# An antibody Fv against an FMN reductase, mutation by mutation

The starting design is an antibody Fv modelled against FMN reductase from Nocardioidaceae, with its heavy chain lying along a target strand and its light chain beside the target's N-terminus. Every structure and outcome here is computed, and none comes from a measurement.

The target sequence is: MSGTRRVAVVVGNPKPESRTLAAATYVARELTGQDPDLVVDLAVLGTALLDWTDPTVAGLVEEVGDADLVVVASPTYKATYTGLLKLFLDRFATDGLSGVAVPLMLGAGSAHALAPELTLRPVLTEIGAIVVTPGLYVLDAAHDDPTAYVAWLDRVRPAVRHLHPTGANA

The starting design is: VH: EVQLVESGGGLIQPGGSLRLSCAASGLIFGFYAFSWVRQAPGKGLEWVSVIFNTGNTNYADSVKGRFTISRDNSKNTLYLQMNSLRAEDTAVYYCARGLRSLDSWGQGTLVTVSS VL: DIQMTQSPSSLSASVGDRVTITCQASQDISDFLNWYQQKPGKAPKLLIYDASTLETGVPSRFSGSGSGTDFTFTISSLQPEDIATYYCQQHYSGLLTFGQGTRLEIK

This is the structural model for those sequences.
Amino acid sequence: MSGTRRVAVVVGNPKPESRTLAAATYVARELTGQDPDLVVDLAVLGTALLDWTDPTVAGLVEEVGDADLVVVASPTYKATYTGLLKLFLDRFATDGLSGVAVPLMLGAGSAHALAPELTLRPVLTEIGAIVVTPGLYVLDAAHDDPTAYVAWLDRVRPAVRHLHPTGANA
Amino acid sequence: EVQLVESGGGLIQPGGSLRLSCAASGLIFGFYAFSWVRQAPGKGLEWVSVIFNTGNTNYADSVKGRFTISRDNSKNTLYLQMNSLRAEDTAVYYCARGLRSLDSWGQGTLVTVSS
Amino acid sequence: DIQMTQSPSSLSASVGDRVTITCQASQDISDFLNWYQQKPGKAPKLLIYDASTLETGVPSRFSGSGSGTDFTFTISSLQPEDIATYYCQQHYSGLLTFGQGTRLEIK
């Protein structure tokens, strides 16, 4: 098992402890070999996400921004990620994510399979991340089936292992 | 503003059991992994165990089968159940937030295993 | 297990001196190495993670470098409050190991 850096998961599902969180945690573990250090389940934050002076949310933005890898996950609502996730993402400066981001979305059918790539990846790129492409789309019904992830993981895992923000020469 | 406070240390005979607690405040406890780290008197640091927010755990080989890490997210509390204690387990036990980096630490609680 | 060896075990220096501590891993750990400061009677404090990144609030006189097996921790100008034991720690394998520590004293 290779070494891992600080790993975070951010979940924009309006219900806590969602299928989306389980999928994001699974992806983080499969890419890094260990469970994430930090899991931000945005539903738990409630109305604190509306308060731009809330120190807990500000601290989480900073901690997620410092992660070497972050899985950013949402159910697919109206062909895109949730407004709840956007409330959190809006708190980041242009260079606010310093590492690798993995866009993940869950949806009911194949009509929105490009939603992670076309809607979520651009936001993550805007706030500074090196973003895994293609973004991962998983059917809700298959969220707990490892075979739904195999092709994407096989494609992405070698690339993620080589994407290291190197502090040794900075 | 993160605070971690250990308790439950004391003097115990070899073969005995003891449960340590770590009360956390200033954070959303359920979001984080937590570790136990120990330090024998006059010695260096030794990582003991981690529990993730998922409930998954890992242990140093020196304590596997004897120690159990657990958490109660509703009480913002981390635990370490220590069974079959040995003289070599004598140490200050720290709780710390994280695994890959331990960015917040408690003050420690002393466990002395002596006959 | 990945063994971490620090040098020196102890060190005396004067205020204003450049201080260097090294850490050697028993195998290649890339840059998955942290540095901690432990003042007498206190818990450890994270100073540097992933070889060279300063934790928030850590003074810029502290720095780290290296990758693979050989790592260096430097205090550019020693201050009186820097009296402590310093530890390196690897997190490459999912099991953490610490170096044995380097005790730093002021002459």

Numbering is sequential along each chain. Heavy F31 forms a backbone hydrogen bond with target V39 and rests against target V39, V40, D41, V44, L45 and L60. Next door, heavy Y32 hydrogen-bonds to target E63. Heavy T54 and N56 hydrogen-bond to target D35, heavy R100 forms a salt bridge with target D37, and light F32 covers target G3, T4 and R5.

Each design is built on and compared with the parent sequence, meaning the best so far. Its mutations carry forward only if it becomes the new parent.

## The target strand and its neighboring loops

What happens with heavy F31L and light Y92D? Predicted affinity decreases sharply. In the parent, heavy F31 lies on a mostly hydrophobic patch and light Y92 touches target G3. Leucine may cover the patch less well, but the variant has no reliable placement in which to check this.

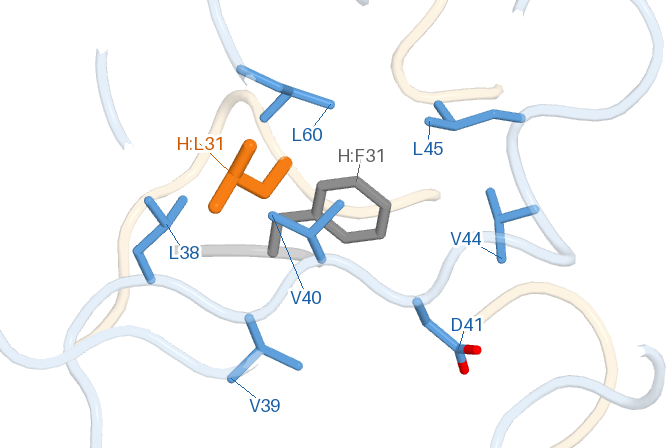
Heavy F31L is shown near target V39, V44, L45 and L60, with the old side chain gray, the new one orange and target residues blue. Dashes in these pictures mark polar contacts in a single prediction; the text follows the consensus of the predictions, so the two can differ.

How do heavy Y32F, heavy R100F and light Y92F fare together? They are computed to be highly unfavorable. Phenylalanine lacks both the hydroxyl that heavy Y32 offers target E63 and the charge that heavy R100 offers target D37. Either loss could matter, though the new contacts are too uncertain to read.

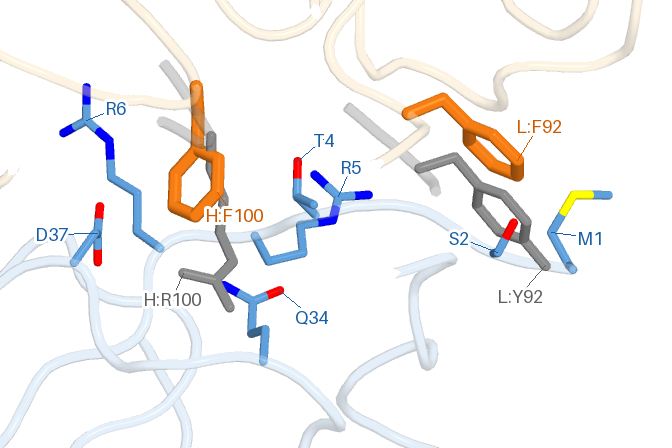
Heavy R100F and light Y92F appear with target T4, R5, R6, Q34 and D37.

What about heavy I28S with heavy F52H? Predicted binding is much weaker. Heavy I28 originally leans on target T56, and heavy F52 on target Q34 and D35. Smaller, more polar replacements may supply less packing surface, but no dependable binding geometry emerges.

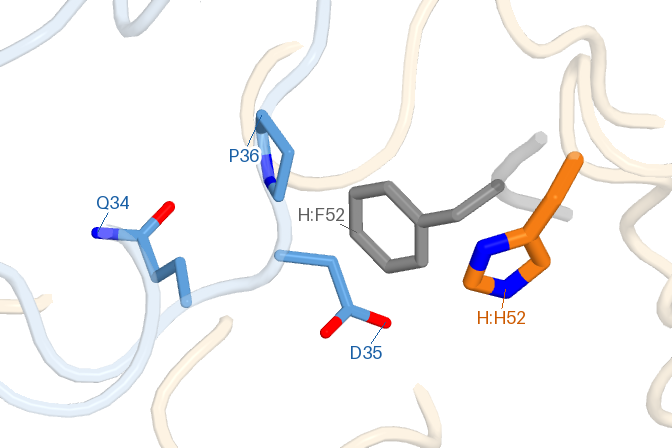
Heavy F52H sits beside target Q34, D35 and P36.

What follows from heavy F52I and heavy R100D? The pair is predicted to be severely damaging, and the Fv's position becomes uncertain. Isoleucine removes the ring beside target Q34 and D35, while aspartate puts a negative charge where arginine paired with target D37. Repulsion is a plausible contributor.

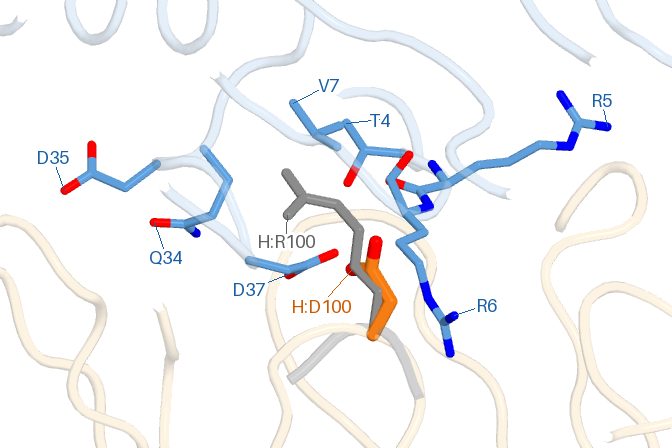
Heavy R100D is laid onto the parent's pose among target R5, Q34, D35 and D37.

How does heavy Y32F do alongside light T56A? Predicted affinity falls steeply, with no trustworthy model of the complex. Light T56 has no consistent target contact in the parent, so suspicion falls on removing the hydroxyl that bonds heavy Y32 to target E63, although that change is not isolated.

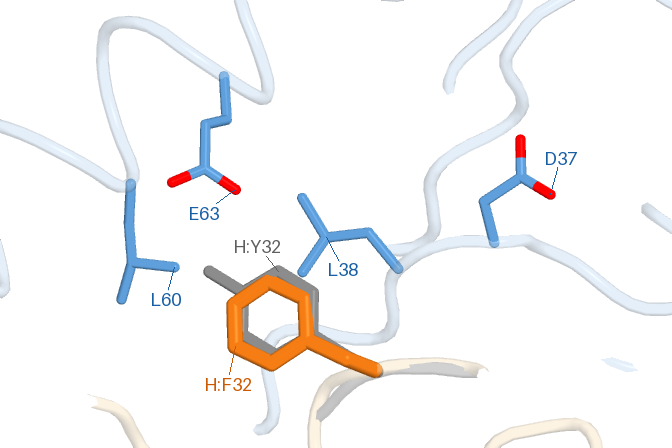
Heavy Y32F is overlaid on the parent's pose near target L38, L60 and E63.

## Around target D35

What do heavy N56R and light G94E bring? Predicted affinity increases, and this design becomes the parent sequence. Heavy R56 replaces a hydrogen bond to target D35 with a salt bridge, despite lying near positive target R29. Light G94 only grazed target Q34, and E94 now sits close to the like-charged target D35.

Elsewhere, heavy I28 gains contact with target L45, while heavy A33 loses its backbone bond to target D37 and heavy R100 loses some packing. The salt bridge may outweigh these costs, but neither mutation can be credited alone.

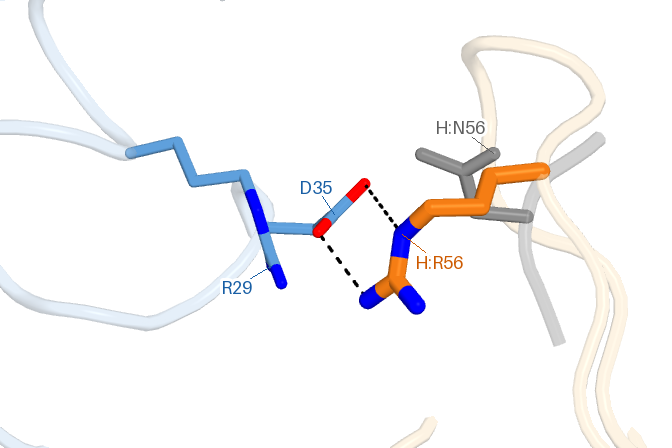
Heavy N56R is shown with target R29 and D35.

Where do heavy N53Y and light E94Q lead? Predicted binding is far weaker. The tyrosine keeps the asparagine's contact with target V39, adds target P36 and hydrogen-bonds to target T25. The glutamine removes a like charge near target D35 and makes no lasting contact. These changes look benign and do not explain the result.

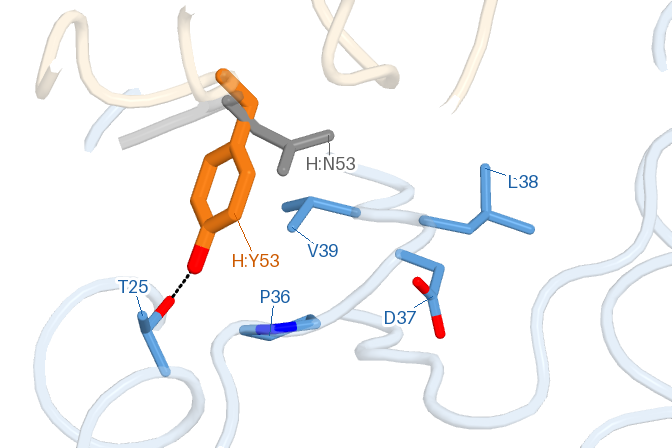
Heavy N53Y appears beside target T25, P36 and V39.

What if heavy R56N accompanies light E94Q? The combination is computed to be unfavorable. Heavy N56 returns from a salt bridge to a hydrogen bond with target D35, and light Q94 only brushes target G33, Q34 and D35. Heavy I28 also leaves target L45, while light Y92 reaches target A168. The lost charge pair may contribute in this setting, but so may the light-chain change.

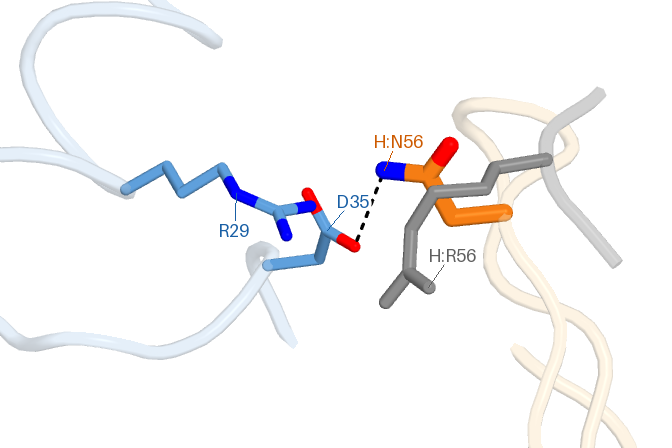
Heavy R56N is drawn with target R29 and D35.

How do heavy I28L and heavy F52V compare with the parent? Predicted affinity decreases greatly. Heavy L28 still meets target L45 and T56, and heavy V52 still meets target D35, now joined by heavy L99. The retained contacts offer no clear explanation, though side-chain shape and size may matter.

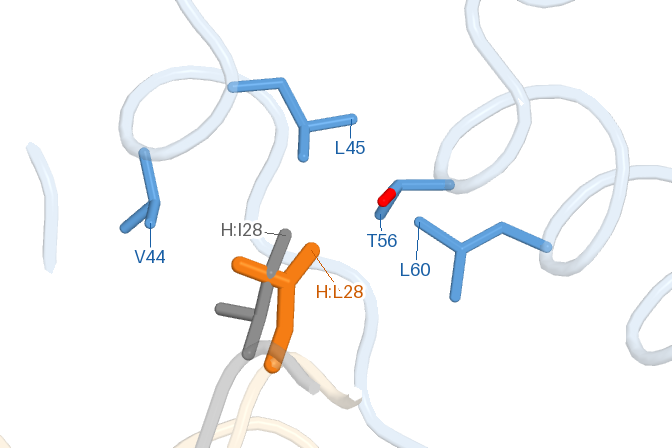
Heavy I28L lies near target V44, L45, T56 and L60.

## The heavy-chain loops and the surrounding rim

What is the effect of heavy F31L with heavy R56K? It is predicted to be very damaging, leaving no reliable docked arrangement. Lysine retains the positive charge that paired with target D35, whereas leucine again removes the ring from the hydrophobic patch. The ring is a reasonable suspect, though lysine also differs from arginine in reach and hydrogen bonding.

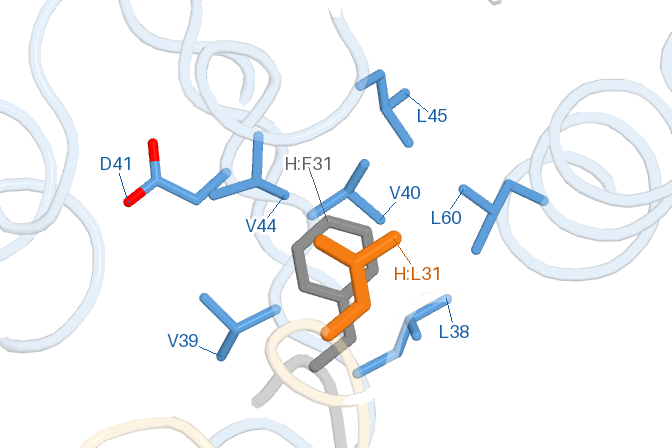
Heavy F31L is shown against target V39, V40, V44, L45 and L60.

What comes of heavy Y32H and light S52Y? Predicted binding weakens markedly. Heavy Y32 rests on target L38 and bonds to target E63, but the shorter histidine scarcely reaches either. Light position 52 has no stable target contact before or after, so the heavy-chain loss is the likelier cause.

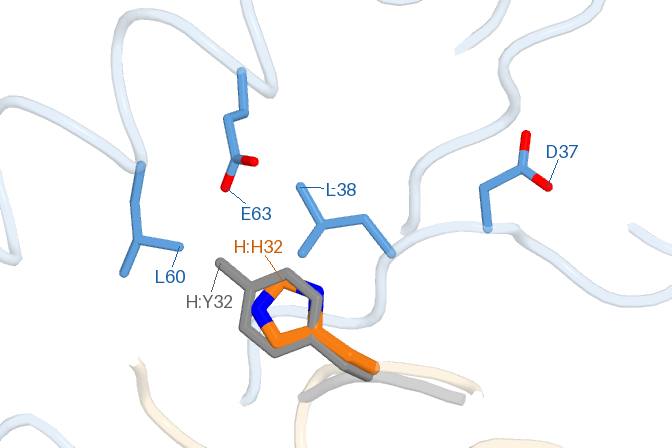
Heavy Y32H appears with target D37, L38 and E63.

How does the Fv respond to heavy G30R, R56N and S101R? The set is predicted to be advantageous and joins light E94 in the new parent sequence. Neither heavy G30 nor S101 held a steady contact in the outgoing parent. Now heavy R30 forms a salt bridge with target E17, and heavy R101 forms one with target D66 despite nearby target R6.

Heavy N56 resumes hydrogen bonding to target D35, while heavy R100 loses its bond to the backbone of target R5. The long arginines plausibly help by reaching unused acidic partners, and the result shows that a design can advance without arginine at heavy position 56.

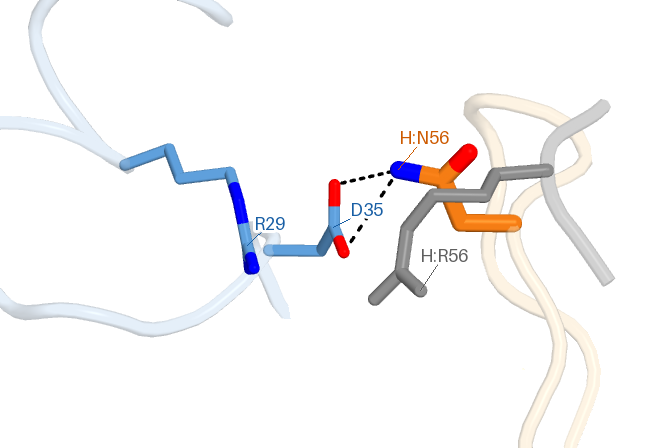
Heavy R56N is pictured next to target R29 and D35.

What happens when heavy A33P is paired with heavy N53Y? Predicted binding is stronger, and both mutations enter the parent sequence. Proline, which has no backbone NH, exchanges alanine's backbone hydrogen bond to target D37, present in the outgoing parent, for packing against that residue. Heavy Y53 keeps target V39 and adds the hydrophobic target L21.

The same tyrosine met target T25 and P36 in the much weaker design containing light E94Q. Proline or the other sequence differences may let the ring settle more usefully here.

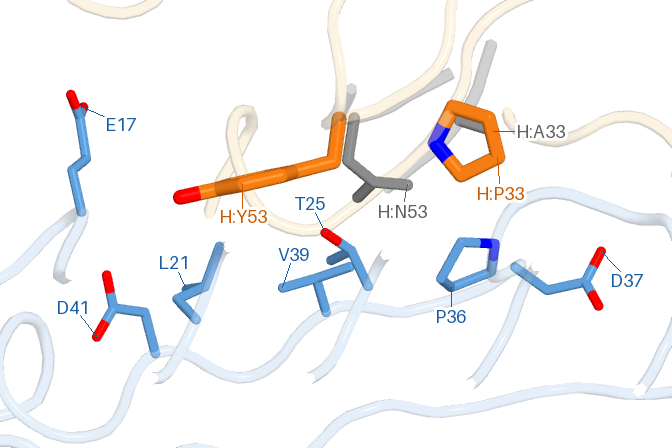
Heavy N53Y and A33P are shown with target L21, T25, D37 and V39.

## The hydrophobic patch and the flanking contacts

What do heavy F31L, heavy T54V and light S93N do? They are computed to be strongly unfavorable. Heavy L31 keeps the backbone bond to target V39 but loses target D41, V44 and L45. Valine lacks the hydroxyl with which heavy T54 bonded to target D35, and light N93 gives up a faint touch on the target's C-terminal tail. A new hydrogen bond from heavy Y53 to target D41 apparently cannot compensate.

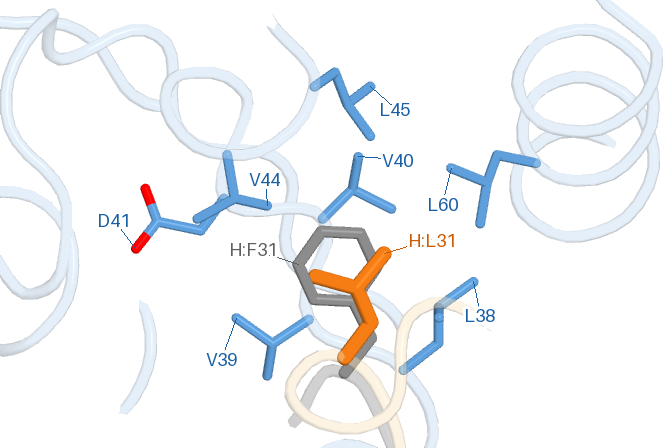
Heavy F31L is drawn among target V39, D41, V44, L45 and L60.

And heavy F31M with heavy R101L? Predicted affinity drops substantially. Methionine preserves much of the ring's footprint but misses target D41 and V44. Leucine forfeits the salt bridge to target D66 and only skims target R6. Both losses could contribute, even as light Y49 gains contact with target R6.

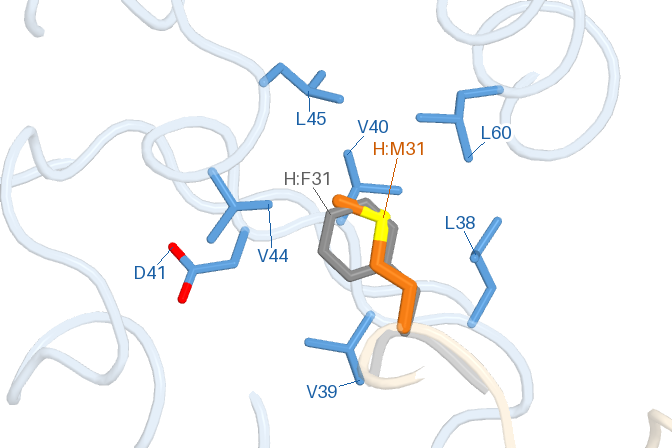
Heavy F31M sits by target V39, D41, V44, L45 and L60.

What results from heavy N56D, heavy R97I and light Y92L? Predicted binding is much weaker. Heavy D56 gains a salt bridge with target R29 but faces its former hydrogen-bond partner, target D35, with a like charge. Light position 92 shifts its glancing contact from the target's C-terminus to its N-terminus. Heavy position 97 has no persistent target contact either way, although heavy D103 now pairs with target R6. Repulsion or an altered heavy-chain loop may outweigh the new bridges.

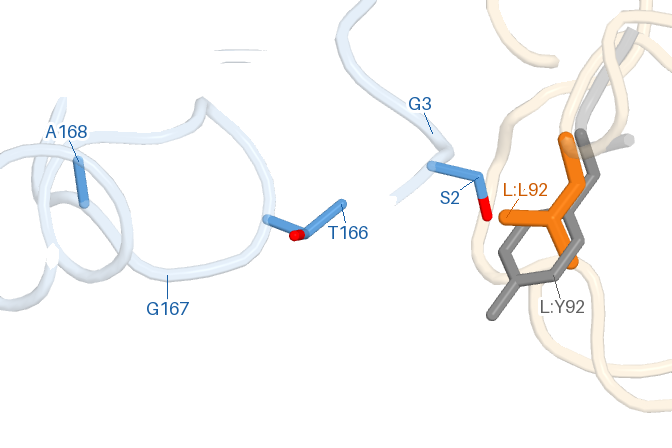
Light Y92L appears with target S2, G3, T166, G167 and A168.

## What this target wants from a binder

The best design carries heavy G30R, A33P, N53Y and S101R, plus light G94E. Its predicted binding is far stronger than the starting design's, and its interface is modelled with confidence.

Its sequence is: VH: EVQLVESGGGLIQPGGSLRLSCAASGLIFRFYPFSWVRQAPGKGLEWVSVIFYTGNTNYADSVKGRFTISRDNSKNTLYLQMNSLRAEDTAVYYCARGLRRLDSWGQGTLVTVSS VL: DIQMTQSPSSLSASVGDRVTITCQASQDISDFLNWYQQKPGKAPKLLIYDASTLETGVPSRFSGSGSGTDFTFTISSLQPEDIATYYCQQHYSELLTFGQGTRLEIK

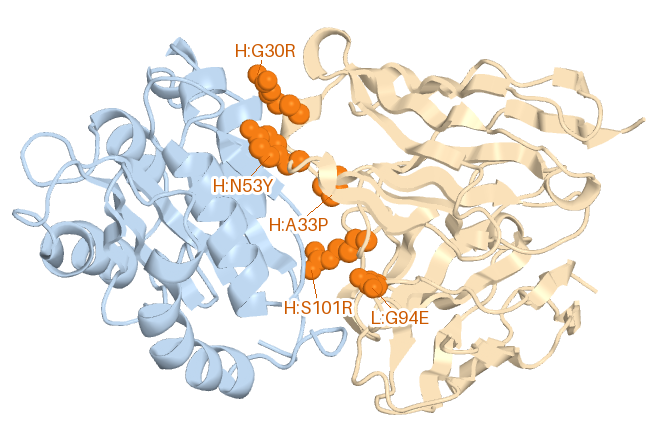
The whole final complex is shown with the target pale blue, the binder pale orange and side chains that differ from the start as orange spheres.

The predictions favor an aromatic core: heavy F31 spread over the target patch from V39 to L60, and heavy Y32 offering a hydroxyl to target E63. Around target D35, they favor the ring of heavy F52 and neutral hydrogen-bond donors at heavy T54 and N56, with arginine also workable at position 56. Heavy P33 and Y53 are favored as a pair, packing against target D37, L21 and V39.

At the rim, the predictions favor arginines at heavy positions 30 and 101, facing target E17 and D66. The best design also retains heavy I28 on target T56, light F32 on the target's N-terminus, and heavy R100, which ends up simply resting against target Q34.

The predictions argue against replacing the core rings with smaller or aliphatic side chains, removing hydrogen-bonding hydroxyls, or placing aspartate at heavy 56 or 100 beside the target's acidic loop. Because the mutations always come in groups, these preferences are firmer for the combinations than for any single residue.